Recognition of a FeoA-like domain by a nanobody

A site made largely of loops poses a particular chemical problem: it mixes small nonpolar patches with exposed backbone and charged groups, so a binder must cover the first without stripping water from the others and offering nothing in return. Here the site belonged to a ferrous iron transporter FeoA-like domain-containing protein from Planctomycetales, and the binder was a nanobody of 113 residues. All structures and outcomes below were predicted by computer, and none was checked by experiment.

Target sequence: MVTQSRHFADLPPANPVLLTDVSAGVMARVTEIAGHCEDALRLKALGVCSGRTVQVAAAGDPLIVRVAGARVGVSARLAQQVSVVPQLAPPAAAR

Starting nanobody: QVQLVESGGGLVQPGRSLRLSCAASGYPVIFFTSAWYRQAPGKQRELVASINFLDDTKYADSVKGRFTISRDNGKNTVYLQMNSLKPEDTAVYYCNVAKGRYWGQGTQVTVSS

The two are predicted to dock like this:
């Protein structure tokens, strides 16, 4: 992890962005999952649900995300359903 | 919601330098991959340089050692330092954020005697 002591980026932004837009390496908290009930259930089965912190391990299709201690592939279609708020610092309890 | 404005292009002689700027607004660009692309007349748009959240950089082979991508998070701005310019570098240069999602309008760079 690159150091977390960045000037104006010390505070997380409040506005969500799509998970598909986030750079590899970024930790982000899931705020909303849009779309059909089926898609929400598939994302939840992968560990991607509101309130959960994920890390983008690799951008692309599929996105590779680290969530709940596992690396999982999320198709670009499903990832477009996921709104997140990026974070600069990793959670204190996890590395 | 990210808006991008490029500047710094112009007409320069071979061997000279230019610095392009891409001022971003609406969201901190550090969270996205930022890139410069270029397109010469009659050619396909090509990646010139990119930088991601981890400061991993990539460069086209034709510009390695001459061009440097960087960013200033305090100004929410991405830069392309272009040294030892050659006529083959003549193109419209585009700032891109989030892998094709947000684009600037482009800035012309012309390298000619």
């Amino acid at each position: 992890m690159v150091t977390q002591s960045r000037h104006f980026a010390d505070l997380p932004p409040a506005n969500p962005v799509l998970l598909t837009d986030v750079s590899a390496g970024v930790m982000a908290r899931v705020t909303e999952i849009a779309g059909h009930c089926e898609d929400a259930l598939r994302l939840k089965a992968l560990g991607v649900c509101s309130g959960r912190t994920v890390q983008v391990a690799a951008a692309g299709d599929p996105l590779i995300v680290r969530v709940a201690g596992a690396r999982v592939g999320v198709s670009a279609r499903l990832a477009q359903q996921v709104s997140v708020v990026p974070q600069l610092a990793p959670p204190a309890a996890a590395r | 919601q990210v808006q991008l404005v490029e500047s710094g292009g112009g007409l320069v002689q071979p061997g000279r330098s230019l610095r392009l700027s891409c001022a971003a607004s609406g969201y901190p660009v550090i969270f996205f991959t930022s890139a410069w692309y270029r397109q010469a007349p009659g050619k396909q748009r090509e990646l010139v340089a990119s930088i991601n959240f981890l400061d991993d950089t990539k460069y086209a082979d034709s510009v390695k050692g001459r061009f440097t991508i960087s960013r200033d998070n305090g100004k929410n701005t991405v830069y392309l330092q272009m040294n030892s310019l050659k006529p083959e570098d003549t193109a419209v240069y585009y700032c891109n954020v989030a892998k094709g999602r947000y684009w600037g309008q482009g800035t012309q760079v012309t390298v000619s005697s």

Residues are numbered sequentially along each chain, not by an antibody scheme. Every edit was made in the nanobody, and each round was compared with the best design so far, called the reference.

The first round made T33→S in CDR1, where the threonine only grazed target S23. The variant came out behind in the prediction. Serine kept the same faint contact, so the interface offered no explanation; the missing methyl group may have mattered to the loop itself.

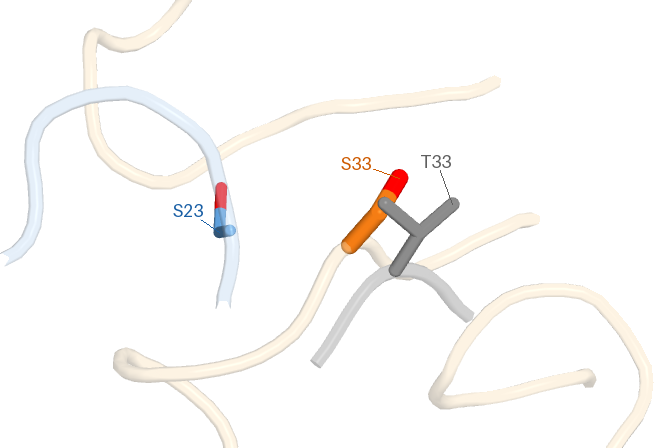
The T33→S edit beside target S23, with the old side chain in gray, the new one in orange and target residues in blue. These views use one predicted model apiece and draw its polar contacts as dashes; the text goes by what most predictions agree on, which may be fewer bonds.

Round two changed CDR2 with N52→L + F53→N + D55→W. N52 had brushed target S23 and A24, F53 had rested on G25 and V26 while making a backbone hydrogen bond to S23, and D55 had no lasting contact. The set was predicted to destabilize the complex greatly. No reliable binding arrangement emerged, and the loss could not be assigned to any one edit.

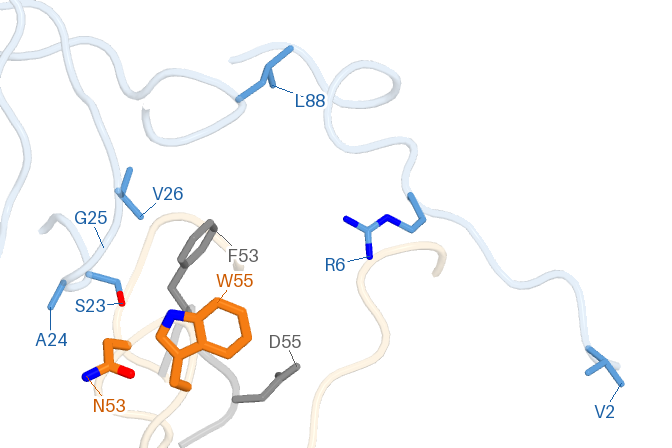
F53→N and D55→W near target S23, A24, G25 and V26.

Round three tried F31→I + F32→M + R101→Y. In CDR1, F31 had lain against target P13, V26, P86, Q87 and L88, with a backbone-to-backbone hydrogen bond to S23, and F32 had covered V17 and D21. R101, in CDR3, had formed a salt bridge with D21. The result was a far poorer predicted binder, with no dependable placement on the target. Nonpolar character alone apparently could not replace two rings and a charge pair.

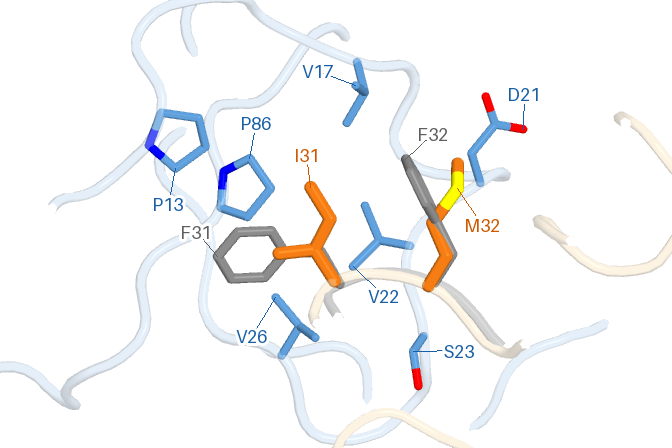
F31→I and F32→M laid onto the earlier design's pose, among target P13, V17, D21, V26 and P86.

Round four combined P28→Y + F31→S + K99→R. Beside the broadly engaged F31, P28 had barely reached target P13, and K99 barely reached G60. The combination was expected to hurt severely, and its position on the target was uncertain. Serine could hardly fill the space of a phenyl ring, though losing the proline might also have disturbed CDR1.

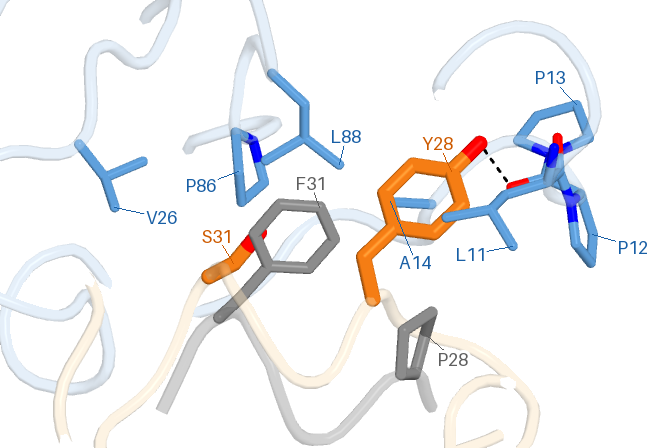
F31→S and P28→Y near target P13, V26, P86 and L88.

Round five made I30→E, at a CDR1 residue that only skimmed target A9 and L88. This was predicted to be very harmful, leaving no well-defined complex. Such light contacts did not account for so large an effect. Perhaps a charge was unwelcome beside those nonpolar residues, or the isoleucine supported the loop's shape.

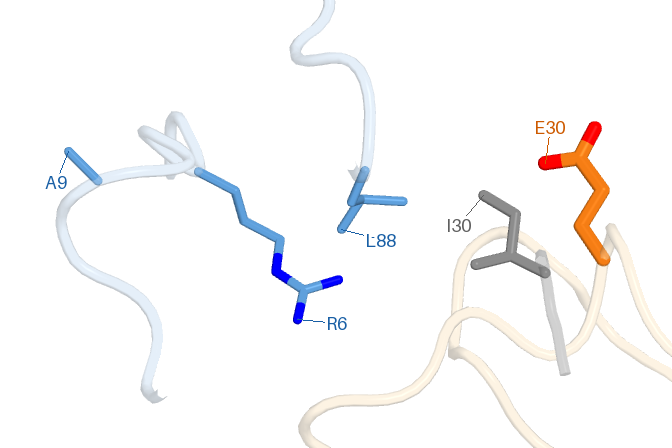
I30→E near target R6, A9 and L88.

Round six introduced K58→N + A98→G + K99→H. K58, in CDR2, had no steady partner; in CDR3, A98 had pressed against target D21 and K99 had grazed G60. The variant came out ahead in the prediction and became the reference, with all three edits carried forward. H99 now made a hydrogen bond to the backbone of target T20, while G98 scarcely met D21 and N58 remained free. The new bond was a plausible cause, possibly with room supplied by the glycine, but no edit was tested alone.

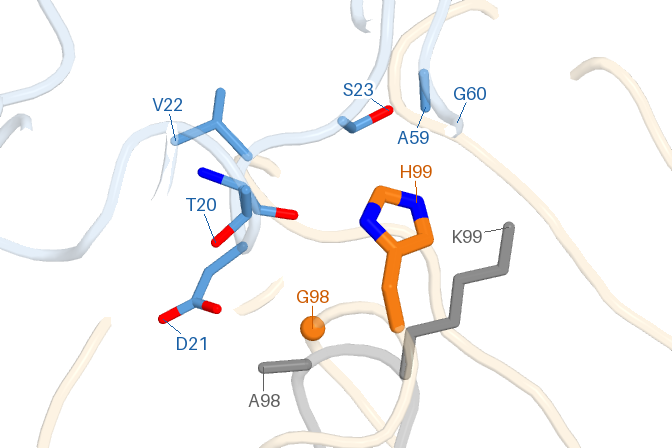
K99→H and A98→G near target T20, D21 and G60.

Round seven made F53→L, replacing the ring that lay on target G25 and V26. It gave a poorer predicted binder. Leucine retained both contacts and the backbone hydrogen bond to S23, so no lost contact explained the difference.

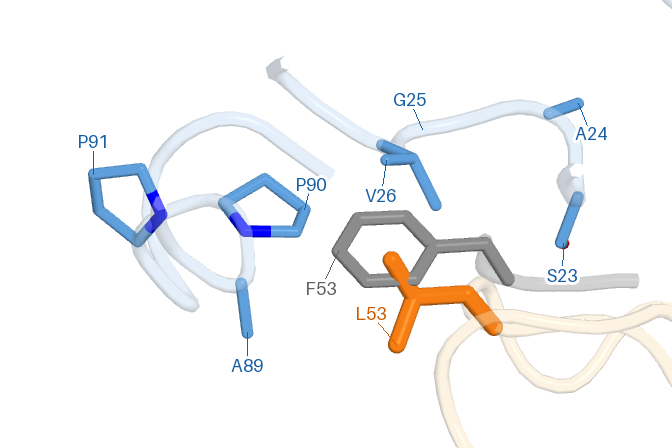
F53→L beside target S23, G25 and V26.

Round eight made F53→A at the same ring, again next to target G25 and V26. The edit was predicted to stabilize the complex, and this design became the reference. Alanine gave up both contacts but kept the backbone bond to S23, and binder F31 no longer touched target L88. The useful part of position 53 thus seemed to be its main chain, with a small side chain perhaps letting the loops settle more comfortably.

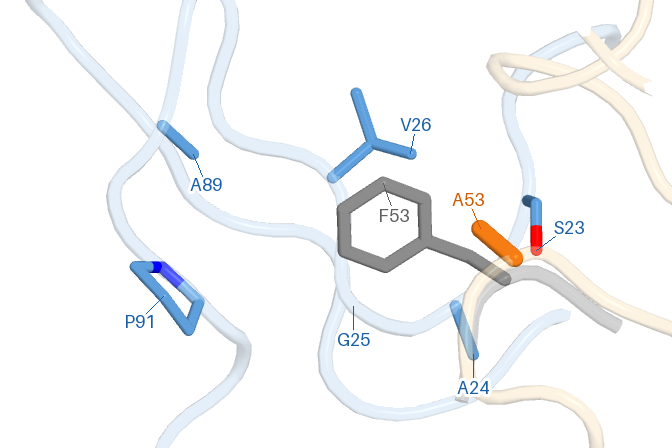
F53→A beside target S23, G25 and V26.

Round nine tested A53→Y, where alanine had contributed only the backbone bond to target S23. The edit was expected to hurt. Tyrosine restored packing on G25 and V26, and binder F31 regained target L88, but framework residue Q1 lost a hydrogen bond that it made in the reference to the backbone of target P16. Bulk here appeared to shift the fit elsewhere. Size was not the whole story, since leucine had fared worse than the larger phenylalanine.

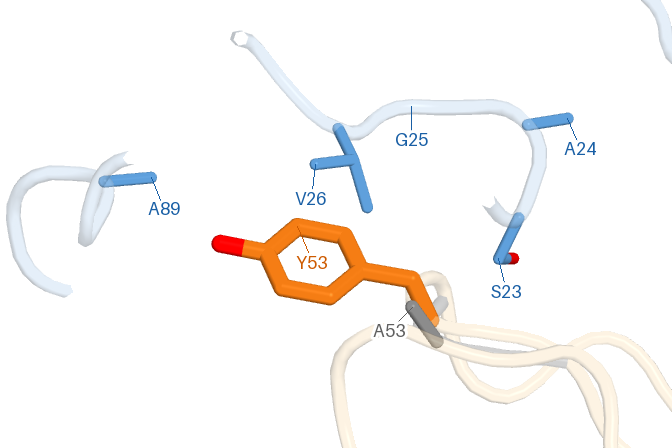
A53→Y beside target S23, G25 and V26.

Round ten made Y27→E in CDR1. The tyrosine had spanned target P13, N15, V17 and P86 and had hydrogen-bonded to the backbone of N15. The change was predicted to destabilize the complex. Glutamate kept that bond, added another to N15 and touched A14, but abandoned the prolines and valine. Binder F31 traded target P13 for A14, and Q1 lost its bond to P16. The extra polar contact apparently did not repay the lost nonpolar cover.

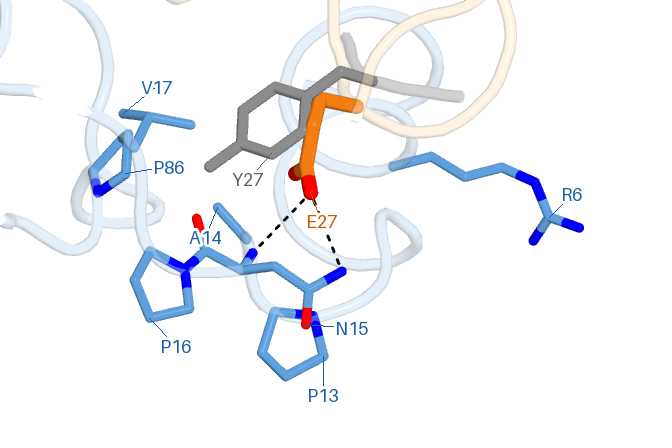
Y27→E among target P13, A14, N15, V17 and P86.

Round eleven replaced the same broadly packed tyrosine with Y27→V. This variant came out behind in the prediction. Valine made no steady contact, Q1 again lost its bond, and F31 left target P13 while gaining L88. Taken with glutamate, this suggested that the position needed reach and a broad face, both of which an aromatic ring supplies.

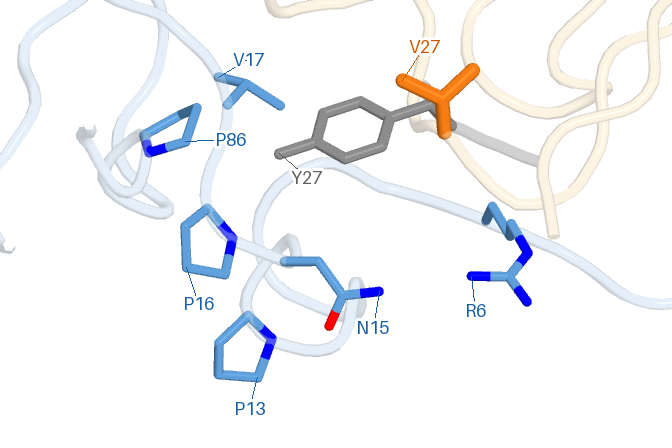
Y27→V near target P13, N15, V17 and P86.

Round twelve applied F31→N + F32→R + N52→S. The two rings had covered target P13, V26, P86, V17 and D21, while N52 had made only glancing contact in the starting design. The set was predicted to be strongly harmful, and no trustworthy arrangement was found. Arginine might in principle have paired with D21, but putting polar groups in place of both rings probably cost much more.

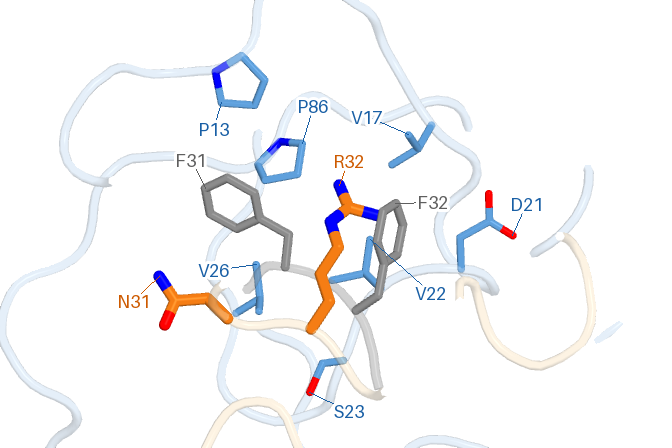
F31→N and F32→R laid onto the earlier design's pose, among target P13, V17, D21, V26 and P86.

Round thirteen made A53→F + G98→A + H99→N. A53 and H99 had hydrogen-bonded to target S23 and T20, respectively, and G98 had brushed T20 and D21. The outcome was a poorer predicted binder. F53 and A98 recovered their original packing, and F31 regained L88, but N99 made no bond to T20, Q1 lost its bond, and R101 no longer packed on D21. This agreed with rounds six and eight without separating the three effects.

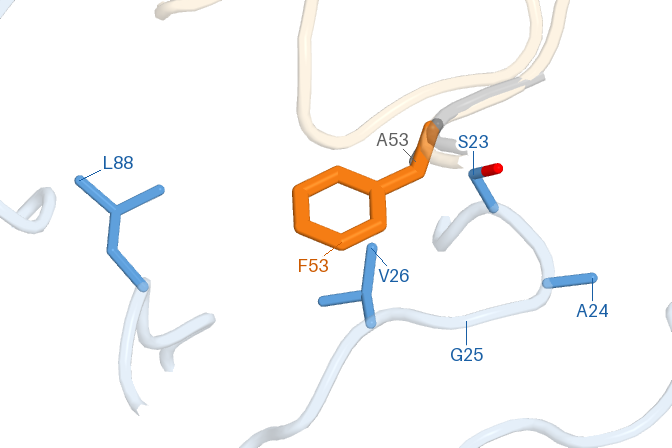
A53→F beside target S23, G25 and V26.

Round fourteen tried Y27→D + F31→G + F32→L, replacing the CDR1 rings that together covered target P13, N15, V17, D21, V26 and P86. It came out far behind in the prediction, and the binder could not be placed with confidence. The loss of so much nonpolar surface at once was the likely reason.

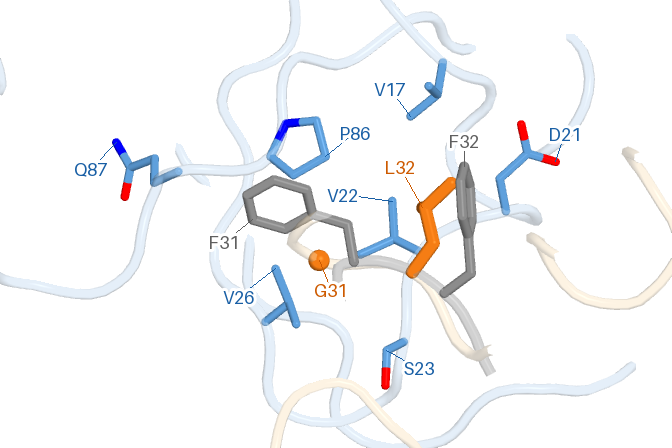
F31→G and F32→L near target V17, D21, V26 and P86.

Round fifteen made R101→H, where arginine had packed on target L18 and D21 and formed the salt bridge with D21. The edit was predicted to be harmless but brought no gain, so the reference kept arginine. Histidine preserved the packing and hydrogen-bonded to D21, suggesting that a well-placed donor could serve about as well as a full charge.

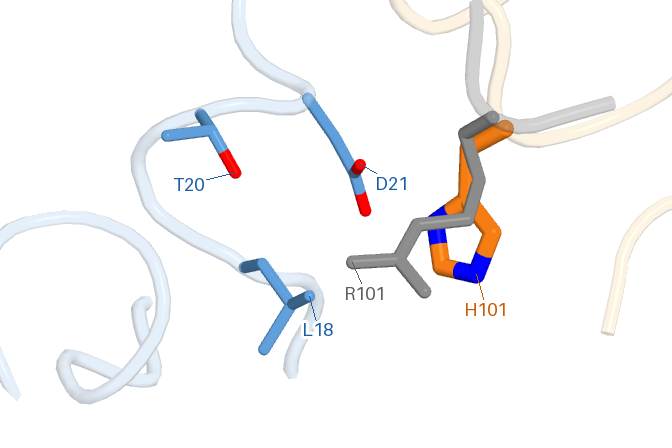
R101→H beside target L18, T20 and D21.

Round sixteen made F32→N alone, at the ring covering target V17 and D21. It was predicted to destabilize the complex severely, with no reliable arrangement remaining. A short amide presumably could not shield the valine as the ring had. This edit isolated the importance of position 32, which earlier rounds had altered only in combination.

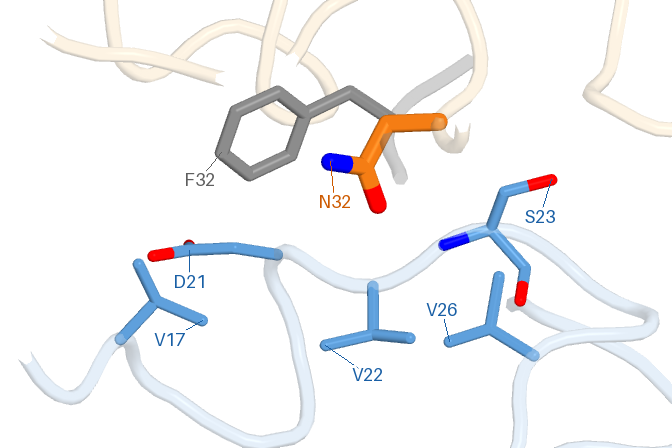
F32→N laid onto the earlier design's pose, near target V17, D21 and S23.

The best design overall was the one from round eight, carrying F53→A + K58→N + A98→G + K99→H. It was a far better predicted binder than the starting nanobody, and its interface was modelled with confidence.

Final nanobody: QVQLVESGGGLVQPGRSLRLSCAASGYPVIFFTSAWYRQAPGKQRELVASINALDDTNYADSVKGRFTISRDNGKNTVYLQMNSLKPEDTAVYYCNVGHGRYWGQGTQVTVSS

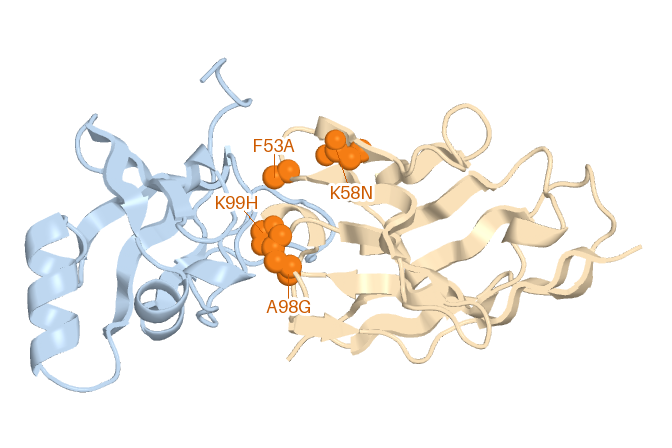
The whole final complex, with the target in pale blue, the binder in pale orange and side chains that differ from the start as orange spheres.

For this target, the predictions favored an aromatic CDR1: binder Y27 across target P13, N15, V17 and P86, F32 over V17 and D21, and F31 against P13, V26 and P86, although F31 was never changed alone. They favored alanine at binder position 53, keeping the backbone bond to target S23 while neighboring L54 covered A24, G25 and A92. In CDR3 they favored G98 together with H99, which reached the backbone of target T20, and either arginine or histidine at 101 to engage D21. They argued against small or polar replacements for the CDR1 rings, bulk at 53, glutamate at 30 and serine at 33. Added contacts were not in themselves favorable, and lightly engaged residues were not always free to change.